# An antibody Fv against an actinomycete antitoxin

The target was an antitoxin from Actinomycetes, possibly a single domain of the full protein. The site was a largely helical stretch in the latter half of its sequence, mixing hydrophobic, polar and charged side chains.

Target sequence: MAVELGDAQRRLGELIERVNRDHTEIEIVSGSASAVLMSKAEYDALVETSYLLSSPANARRLMSALQSVRETATRRNDPSRAP

Starting Fv: VH: QVQLVQSGAEVKKPGASVKVSCKASGYTLSSHFLSWVRQAPGQGLEWMGVIVLPDLILYAQKLQGRVTMTTDTSTSTAYMELRSLRSDDTAVYYCARNPRKAMDVWGQGTTVTVSS VL: DIQMTQSPSSLSASVGDRVTITCRASEDISSDLSWYQQKPGKAPKLLIYAASTLQTGVPSRFSGSGSGTDFTLTISSLQPEDFATYYCQQSYDLFTFGQGTKLEIK

Here is the predicted structure of the unmutated complex.
């Protein structure tokens, strides 16, 4: 959702409540420039994820774990392969 | 003020299971990773696993298959369950908030004693 | 798995001393190293993360240095409350703690 600067200035309190309630981000547009408004919790989670992935070793661990979750979901949806 | 409060001490027999709770307050549980760490009497710290997402947990290889870590966001509570307990699982179990790949806030610890 | 080796295993020192504790990783971990202090019966306390960044509320007499495989925790002027066990922890490939260094009063 994009909001023009003037409107964002008038509604800032409401917009802060909205991003925290809905777990969404809002683009604030000023001419040709823009900024993103998001909850602190979502920003912190993004930063935490970037710290983990900054290490190639941790990135490989995360990718291996995601593959394992996907394969487990595939087995659960395919009863012919149950042990 | 960020705080992690753990469930009380447990005494178990070999072969049983234990489930330790860790209630978070002062922050949103899902905004930071959460690790579990244990410490046997007179020994060092042993990392057990980290909750990255509710469905994505990275476990220490030594404990893979015996441990399950979960969260309940509605109660801001994380859980660690260790199964098939052995006497060498006797330890203090900690939860710790894990921002910036470091553990900045720790629970008070939960003593689990496994004895015949 | 990355192994973390601390030196020394124990150390005796006097109030006012400059203390140095080292931590060596079995492979290059960049600057993904944290230091913790633990007193008997208490949870560990984070002192330093990212090898050299001081945690909020930690006294400036604590400092960390190093990158790659060799890391150092320094206490510039030891205080009575600094007698504890110190752990390093790598975060380059999951998490591994060193075996600890016990700092005792001489």
């Amino acid at each position: 959702m994009a909001v023009e600067l003037g409107d964002a200035q008038r509604r800032l309190g409401e917009l802060i409540e909205r991003v925290n309630r809905d777990h969404t981000e809002i683009e604030i547009v000023s001419g040709s420039a823009s900024a993103v408004l998001m909850s602190k919790a979502e920003y912190d989670a993004l930063v935490e994820t970037s710290y983990l992935l900054s290490s190639p070793a941790n990135a490989r661990r995360l990718m291996s774990a995601l593959q394992s979750v996907r394969e487990t979901a595939t087995r659960r949806n395919d009863p012919s392969r149950a042990p | 003020q960020v705080q992690l409060v753990q469930s009380g001490a447990e005494v178990k027999k070999p072969g049983a299971s234990v489930k330790v709770s860790c209630k978070a307050s002062g922050y949103t549980l899902s905004s930071h990773f959460l690790s579990w760490v244990r410490q046997a009497p007179g020994q060092g710290l042993e990392w057990m696993g980290v909750i990255v997402l509710p469905d994505l947990i990275l476990y220490a290889q030594k404990l893979q298959g015996r441990v399950t870590m979960t969260t309940d966001t509605s109660t801001s509570t994380a859980y660690m369950e260790l199964r098939s307990l052995r006497s060498d699982d006797t330890a203090v179990y900690y939860c710790a908030r894990n921002p910036r790949k470091a553990m900045d806030v720790w629970g008070q610890g939960t003593t689990v004693t496994v004895s015949s | 798995d990355i192994q973390m080796t601390q030196s020394p295993s124990s150390l005796s020192a006097s109030v006012g001393d400059r203390v140095t504790i080292t931590c060596r990783a079995s492979e290059d971990i960049s600057s993904d190293l944290s230091w913790y202090q633990q007193k008997p019966g208490k949870a560990p306390k984070l002192l330093i993360y990212a090898a050299s960044t001081l945690q909020t509320g930690v006294p400036s007499r604590f400092s960390g240095s190093g990158s790659g495989t060799d890391f150092t925790l320094t206490i510039s002027s030891l205080q009575p409350e600094d007698f504890a066990t110190y752990y390093c922890q790598q975060s380059y490939d999951l998490f591994t703690f060193g075996q600890g260094t016990k700092l005792e009063i001489k």

All structures and outcomes here were computed, and none was measured. Binder residues carry the label VH or VL and are numbered sequentially along each chain; unlabelled residues are the target's. Each step was compared with the working design, the best so far, which changed only where stated.

## The loops of both chains

The starting Fv had no reliable binding pose, so its contacts were unknown. Step 1 changed VL tyrosine 92 to threonine and VL aspartate 93 to methionine in CDR-L3. The pair was predicted to be deleterious. The pose remained uncertain, offering no explanation.

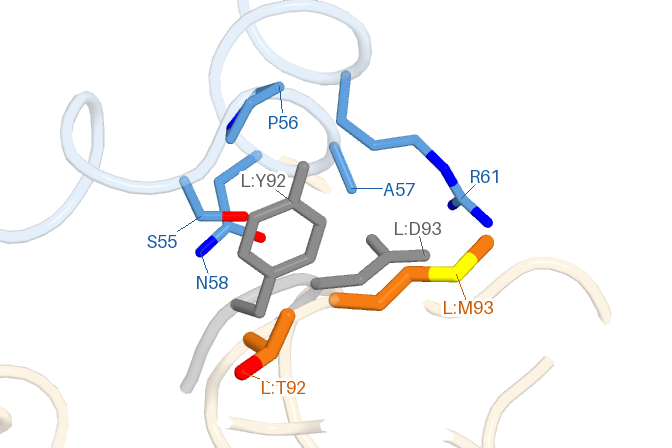
VL tyrosine 92 to threonine and aspartate 93 to methionine near Ser55 to Asn58 and Arg61, with old side chains gray, new ones orange and target residues blue. These views use one predicted model apiece and draw its polar contacts as dashes; a bond that most other predictions lack is treated as absent in the text.

Step 2 changed VH phenylalanine 33 to leucine in CDR-H1 and VH valine 52 to isoleucine in CDR-H2, neither with known contacts. Predicted affinity stayed about the same, although both new side chains lay against Leu52.

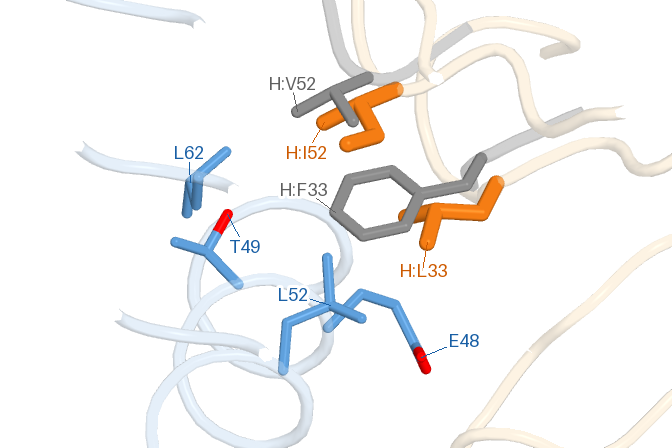
VH phenylalanine 33 to leucine and valine 52 to isoleucine, with Glu48, Thr49, Leu52 and Leu62.

Step 3 paired VH serine 31 to alanine with VH aspartate 55 to glutamate, again without known contacts. These conservative substitutions were predicted to be neutral and left the pose unresolved.

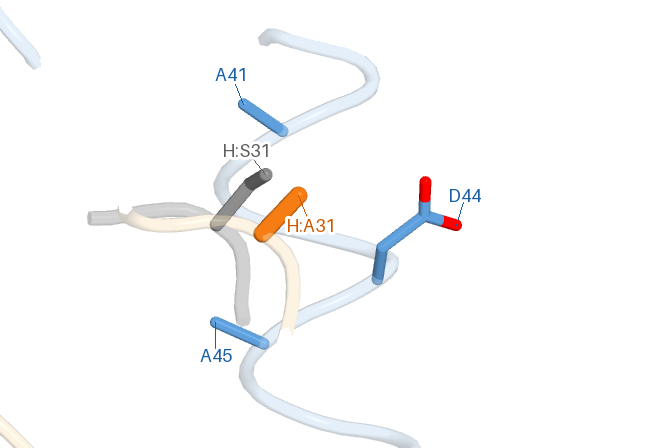
VH serine 31 to alanine, with Ala41, Asp44 and Ala45.

## CDR-H3 and CDR-H1

Step 4 changed VH lysine 101 to asparagine in CDR-H3, where the lysine had no defined partner. Predicted affinity increased, and this became the working design. A credible pose emerged, with the asparagine resting on Tyr51 and hydrogen bonding to its backbone. A short, neutral polar group probably suited this spot better than a long, charged one.

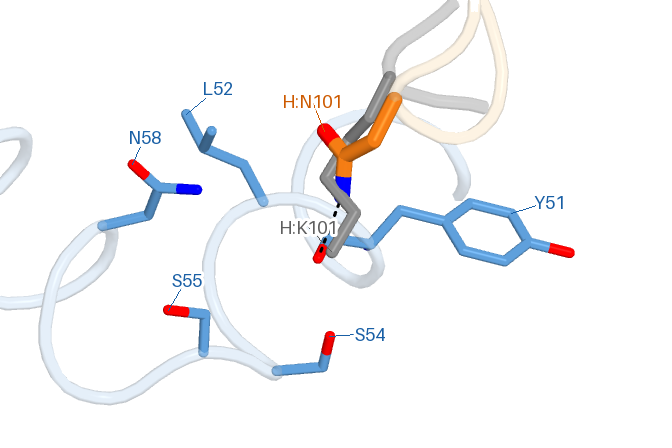
VH lysine 101 to asparagine, with Tyr51, Leu52, Ser54, Ser55 and Asn58.

Step 5 combined VH serine 31 to histidine with VH histidine 32 to tyrosine. The serine had touched Ala41, while the histidine had lain against Asp44 and Glu48, hydrogen bonding to the latter. The combination was predicted to be deleterious. The pose became uncertain again, perhaps because two larger side chains crowded the helix.

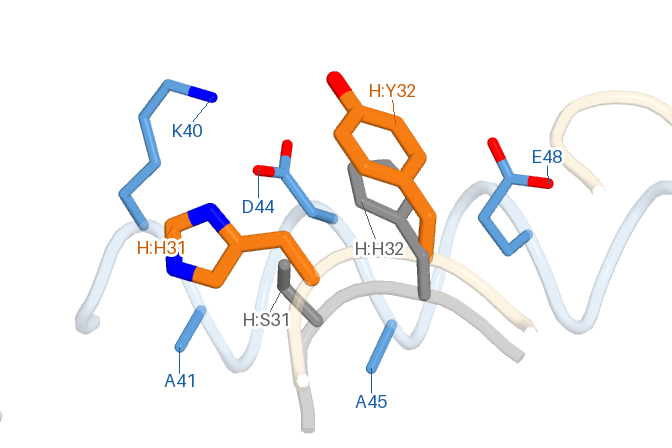
VH serine 31 to histidine and histidine 32 to tyrosine, with Lys40, Ala41, Asp44, Ala45 and Glu48.

## The middle of the site

Step 6 changed VL aspartate 32 to phenylalanine in CDR-L1 and VL leucine 94 to tyrosine in CDR-L3. The aspartate had grazed Ser55; the leucine had contacted Arg61 and shared a backbone hydrogen bond with Asn58. The pair was predicted to be beneficial and was carried forward. The phenylalanine covered Ser54 and Ser55, and the tyrosine kept the leucine's contacts. Elsewhere, VH Phe33 reached Thr49, VH Val52 reached Leu62, and VH Leu58 reached Arg61. The whole Fv may have seated more closely, though neither ring could be credited alone.

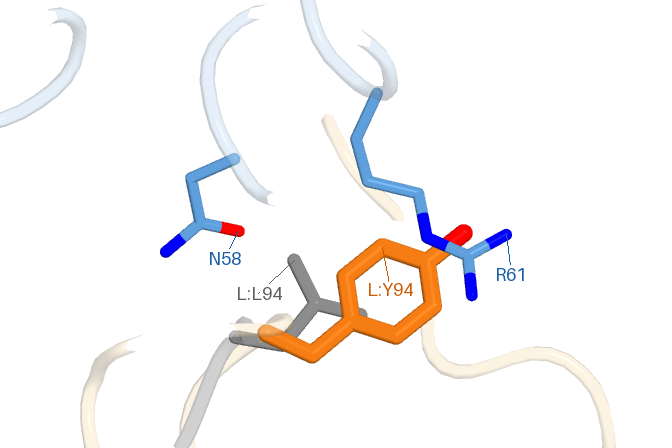
VL leucine 94 to tyrosine, with Asn58 and Arg61.

Step 7, VH asparagine 101 to glycine, removed the side chain that lay on Tyr51, at a position hydrogen bonded to its backbone. Predicted affinity decreased. Glycine scarcely reached Tyr51, and although VH Arg100, VL Phe32 and VL Ser91 made new contacts with that residue, VH packing on Thr49 and Leu62 was lost. The asparagine seemed to help position the wider interface.

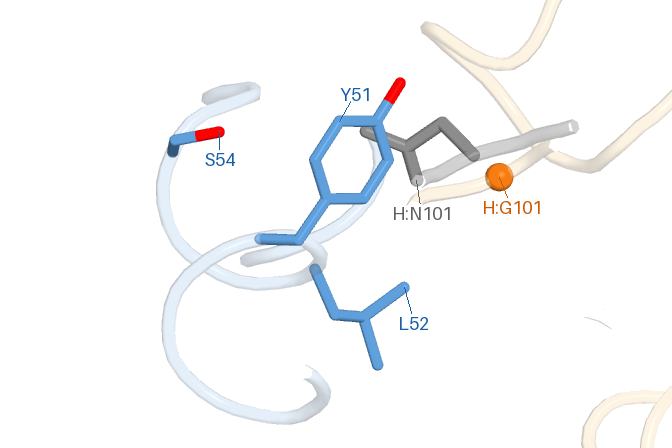
VH asparagine 101 to glycine, with Tyr51, Leu52 and Ser54.

## CDR-H2 and the helix bearing Leu62

In step 8, VH aspartate 55 to isoleucine replaced a residue that only brushed Val69. The substitution was predicted to be neutral. Isoleucine made equally little contact, suggesting that the position was too peripheral for hydrophobicity to matter.

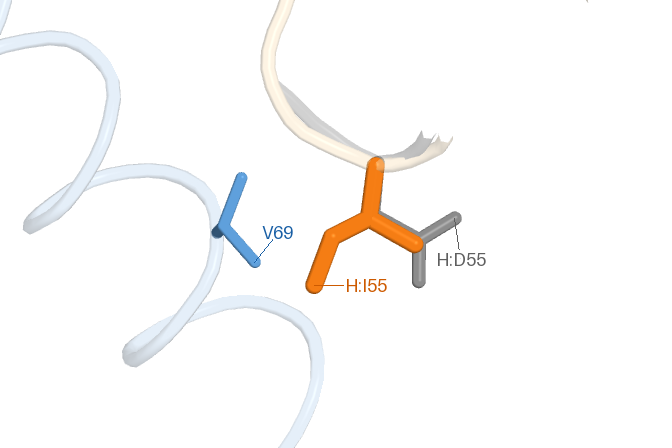
VH aspartate 55 to isoleucine, with Val69.

Step 9 changed VH leucine 58 to serine, where the leucine had packed against Arg61 and Leu62. A decrease in predicted affinity followed. Serine held no stable contact, and three others disappeared: VH Phe33 with Thr49, VH Val52 with Leu62, and VL Phe95 with Leu52. The leucine probably supported a shared hydrophobic patch that a small hydroxyl-bearing residue could not.

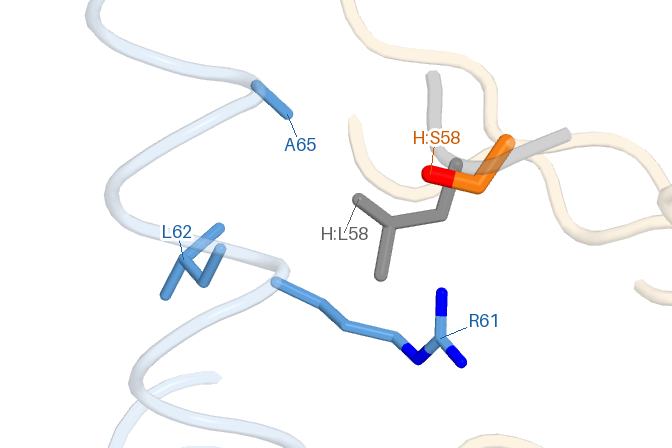
VH leucine 58 to serine, with Arg61, Leu62 and Ala65.

## The helix from Ala41 to Glu48

Step 10 joined VH threonine 28 to proline with VH proline 99 to lysine. The threonine had rested on Ala41, and the proline had just reached Glu48. Predicted affinity increased greatly, and both substitutions entered the working design. The new residues made the same contacts as the old, and VH His32 lost its hydrogen bond to Glu48, so contacts did not explain the gain. Altered loop rigidity, or a positive charge near the acidic helix, may have contributed.

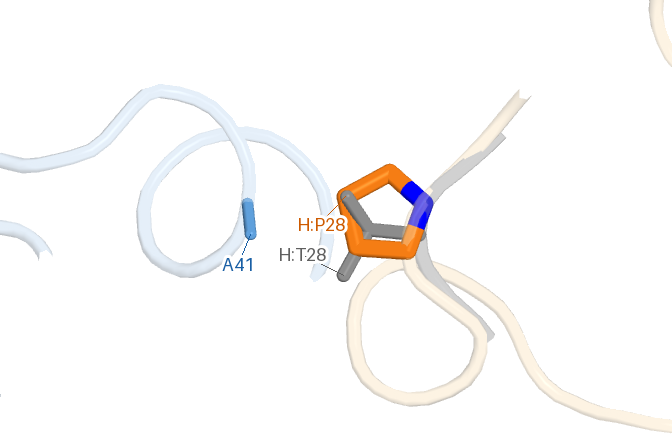
VH threonine 28 to proline, with Ala41.

Step 11 changed VH serine 31 to arginine. The serine had touched Ala41, with its backbone hydrogen bonded to that of Ala45. This was predicted to be deleterious. Arginine contacted both alanines and formed a salt bridge with Glu42, but the backbone bond vanished, as did the packing of VH His32 on Glu48. The salt bridge apparently did not repay the loss of a close fit.

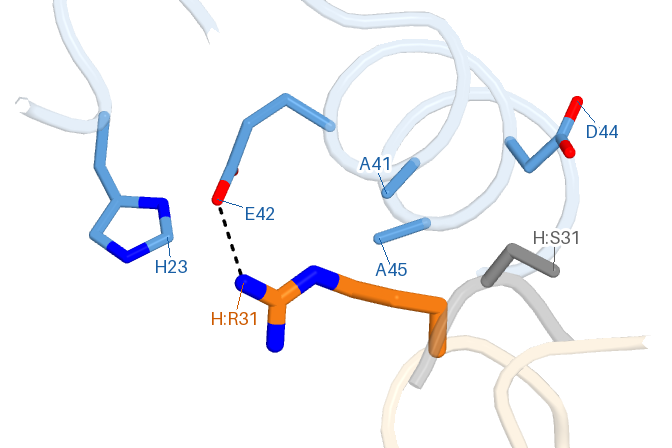
VH serine 31 to arginine, with His23, Ala41, Glu42, Asp44 and Ala45.

Step 12 changed VH serine 31 to valine and VH histidine 32 to arginine, replacing the residues that met Ala41 and Ala45, and Asp44 and Glu48, respectively. Predicted affinity decreased. The arginine paired with Glu42 and VH Lys99 packed on Glu48, but valine found no lasting partner and VH Pro28 left Ala41. The loop had probably shifted from its seat.

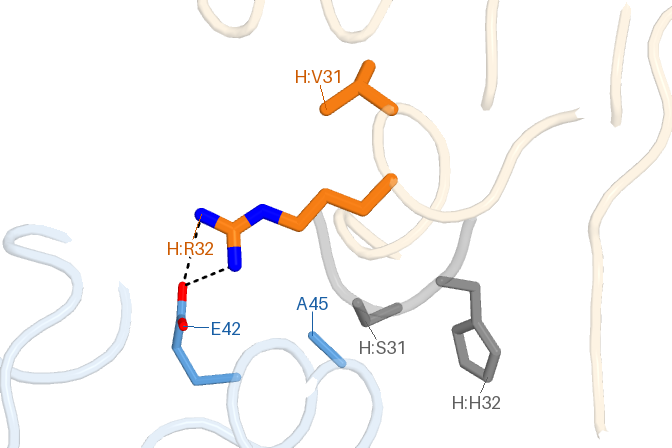
VH serine 31 to valine and histidine 32 to arginine, with Glu42 and Ala45, the old binder overlaid on the new pose.

## Around Tyr51, Leu52 and Asn58

Step 13 changed VL tyrosine 92 to serine. The tyrosine had covered Ser55, Pro56 and Ala57 and shared backbone hydrogen bonds with Ser55 and Asn58. The predicted effect was neutral. Serine gave up the packing but kept the bonds, suggesting that these mattered more than the ring.

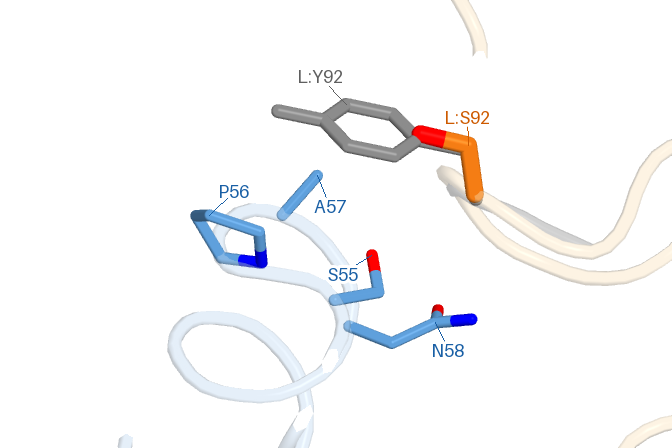
VL tyrosine 92 to serine, with Ser55, Pro56, Ala57 and Asn58.

Step 14 combined VH leucine 56 to methionine with VH asparagine 101 to tryptophan. The leucine had lain on Leu62, Ala65 and Leu66, and the asparagine had engaged Tyr51. The pair was predicted to be strongly deleterious. Both positions kept their contacts, and tryptophan added Leu52 and Asn58. However, VH Val52 lost Leu52 and Leu62, and VL Phe95 lost Leu52. The bulky indole may have displaced them, although it was not tested alone.

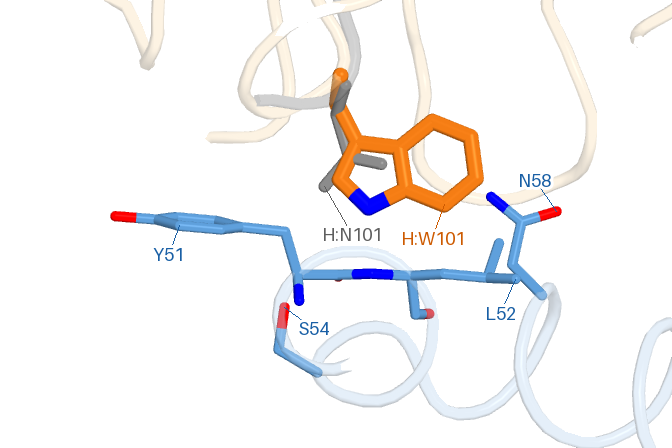
VH asparagine 101 to tryptophan, with Tyr51, Leu52, Ser54 and Asn58.

In step 15, VH phenylalanine 33 to tryptophan enlarged a ring that packed on Glu48, Thr49 and Leu52. Predicted affinity decreased. Tryptophan kept those partners, but VL Phe95 parted from Leu52, suggesting little spare room there.

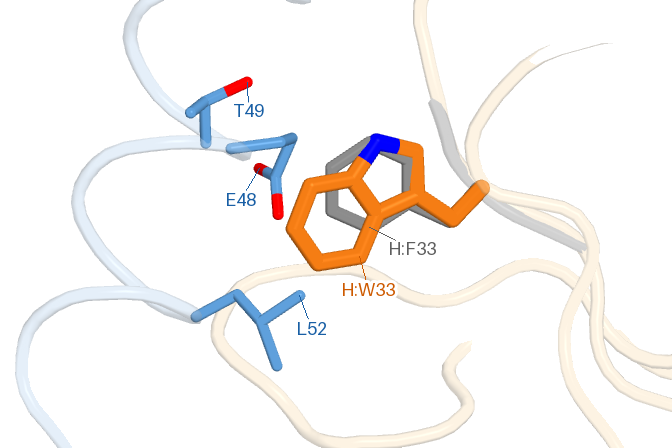
VH phenylalanine 33 to tryptophan, with Glu48, Thr49 and Leu52.

Step 16 changed VH arginine 100 to isoleucine and VL aspartate 93 to glutamine. The arginine had contacted Tyr51 and shared a backbone hydrogen bond with Glu48; the aspartate had touched Ala57 and formed a salt bridge with Arg61. Together they were predicted to be deleterious. Isoleucine preserved the arginine's contacts, whereas glutamine kept only Ala57, and VH Leu58 also lost Arg61. The missing salt bridge was a plausible cause, though not an isolated one.

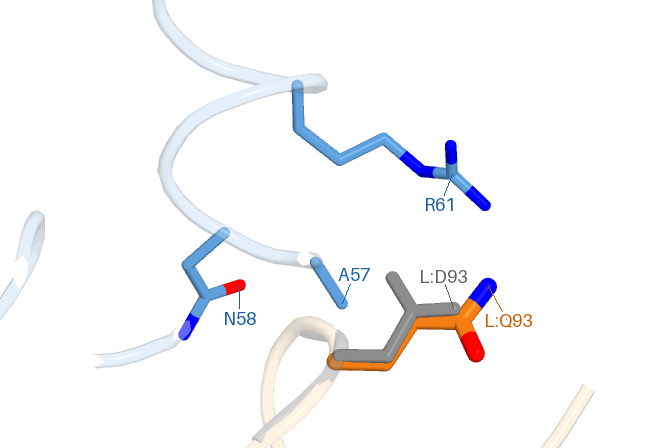
VL aspartate 93 to glutamine, with Ala57, Asn58 and Arg61.

## The complex

The best design was that of step 10, carrying VH Pro28, Lys99 and Asn101 with VL Phe32 and Tyr94. Its interface was modelled with confidence, and its predicted affinity was far above that of the starting Fv.

Final Fv: VH: QVQLVQSGAEVKKPGASVKVSCKASGYPLSSHFLSWVRQAPGQGLEWMGVIVLPDLILYAQKLQGRVTMTTDTSTSTAYMELRSLRSDDTAVYYCARNKRNAMDVWGQGTTVTVSS VL: DIQMTQSPSSLSASVGDRVTITCRASEDISSFLSWYQQKPGKAPKLLIYAASTLQTGVPSRFSGSGSGTDFTLTISSLQPEDFATYYCQQSYDYFTFGQGTKLEIK

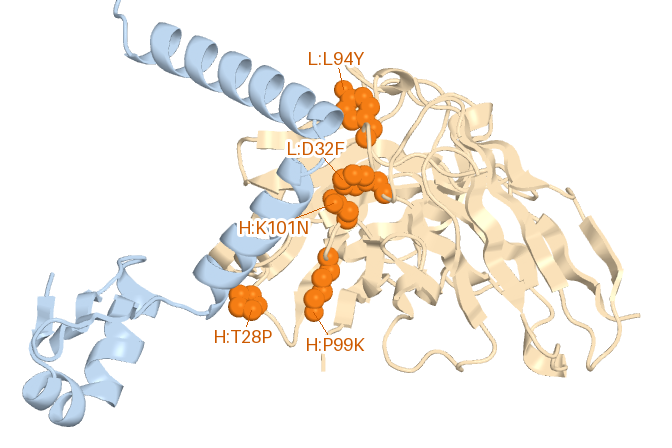
The final complex, with the target pale blue, the binder pale orange and side chains that differ from the start as orange spheres.

## What the predictions favor

The predictions favored a snug hydrophobic cover over Leu52 and Leu62, supplied by VH Phe33, Val52 and Leu56 with VL Phe95, and supported by VH Leu58. Beside Tyr51, VH 101 did best with a compact polar residue bonded to the target backbone. The helix from Ala41 to Glu48 suited a small residue at VH 31, histidine at VH 32, and the pairing of VH Pro28 with Lys99.

On the VL side, the models favored the aromatic pair at VL 32 and 94, backbone hydrogen bonds from CDR-L3 to Ser55 and Asn58, and probably an acid at VL 93 facing Arg61. VL 92 accepted serine, and VH 55 accepted isoleucine.

The predictions argued against added bulk near Leu52, against shrinking VH 58 or 101, and against trading the close fit of CDR-H1 for a salt bridge to Glu42.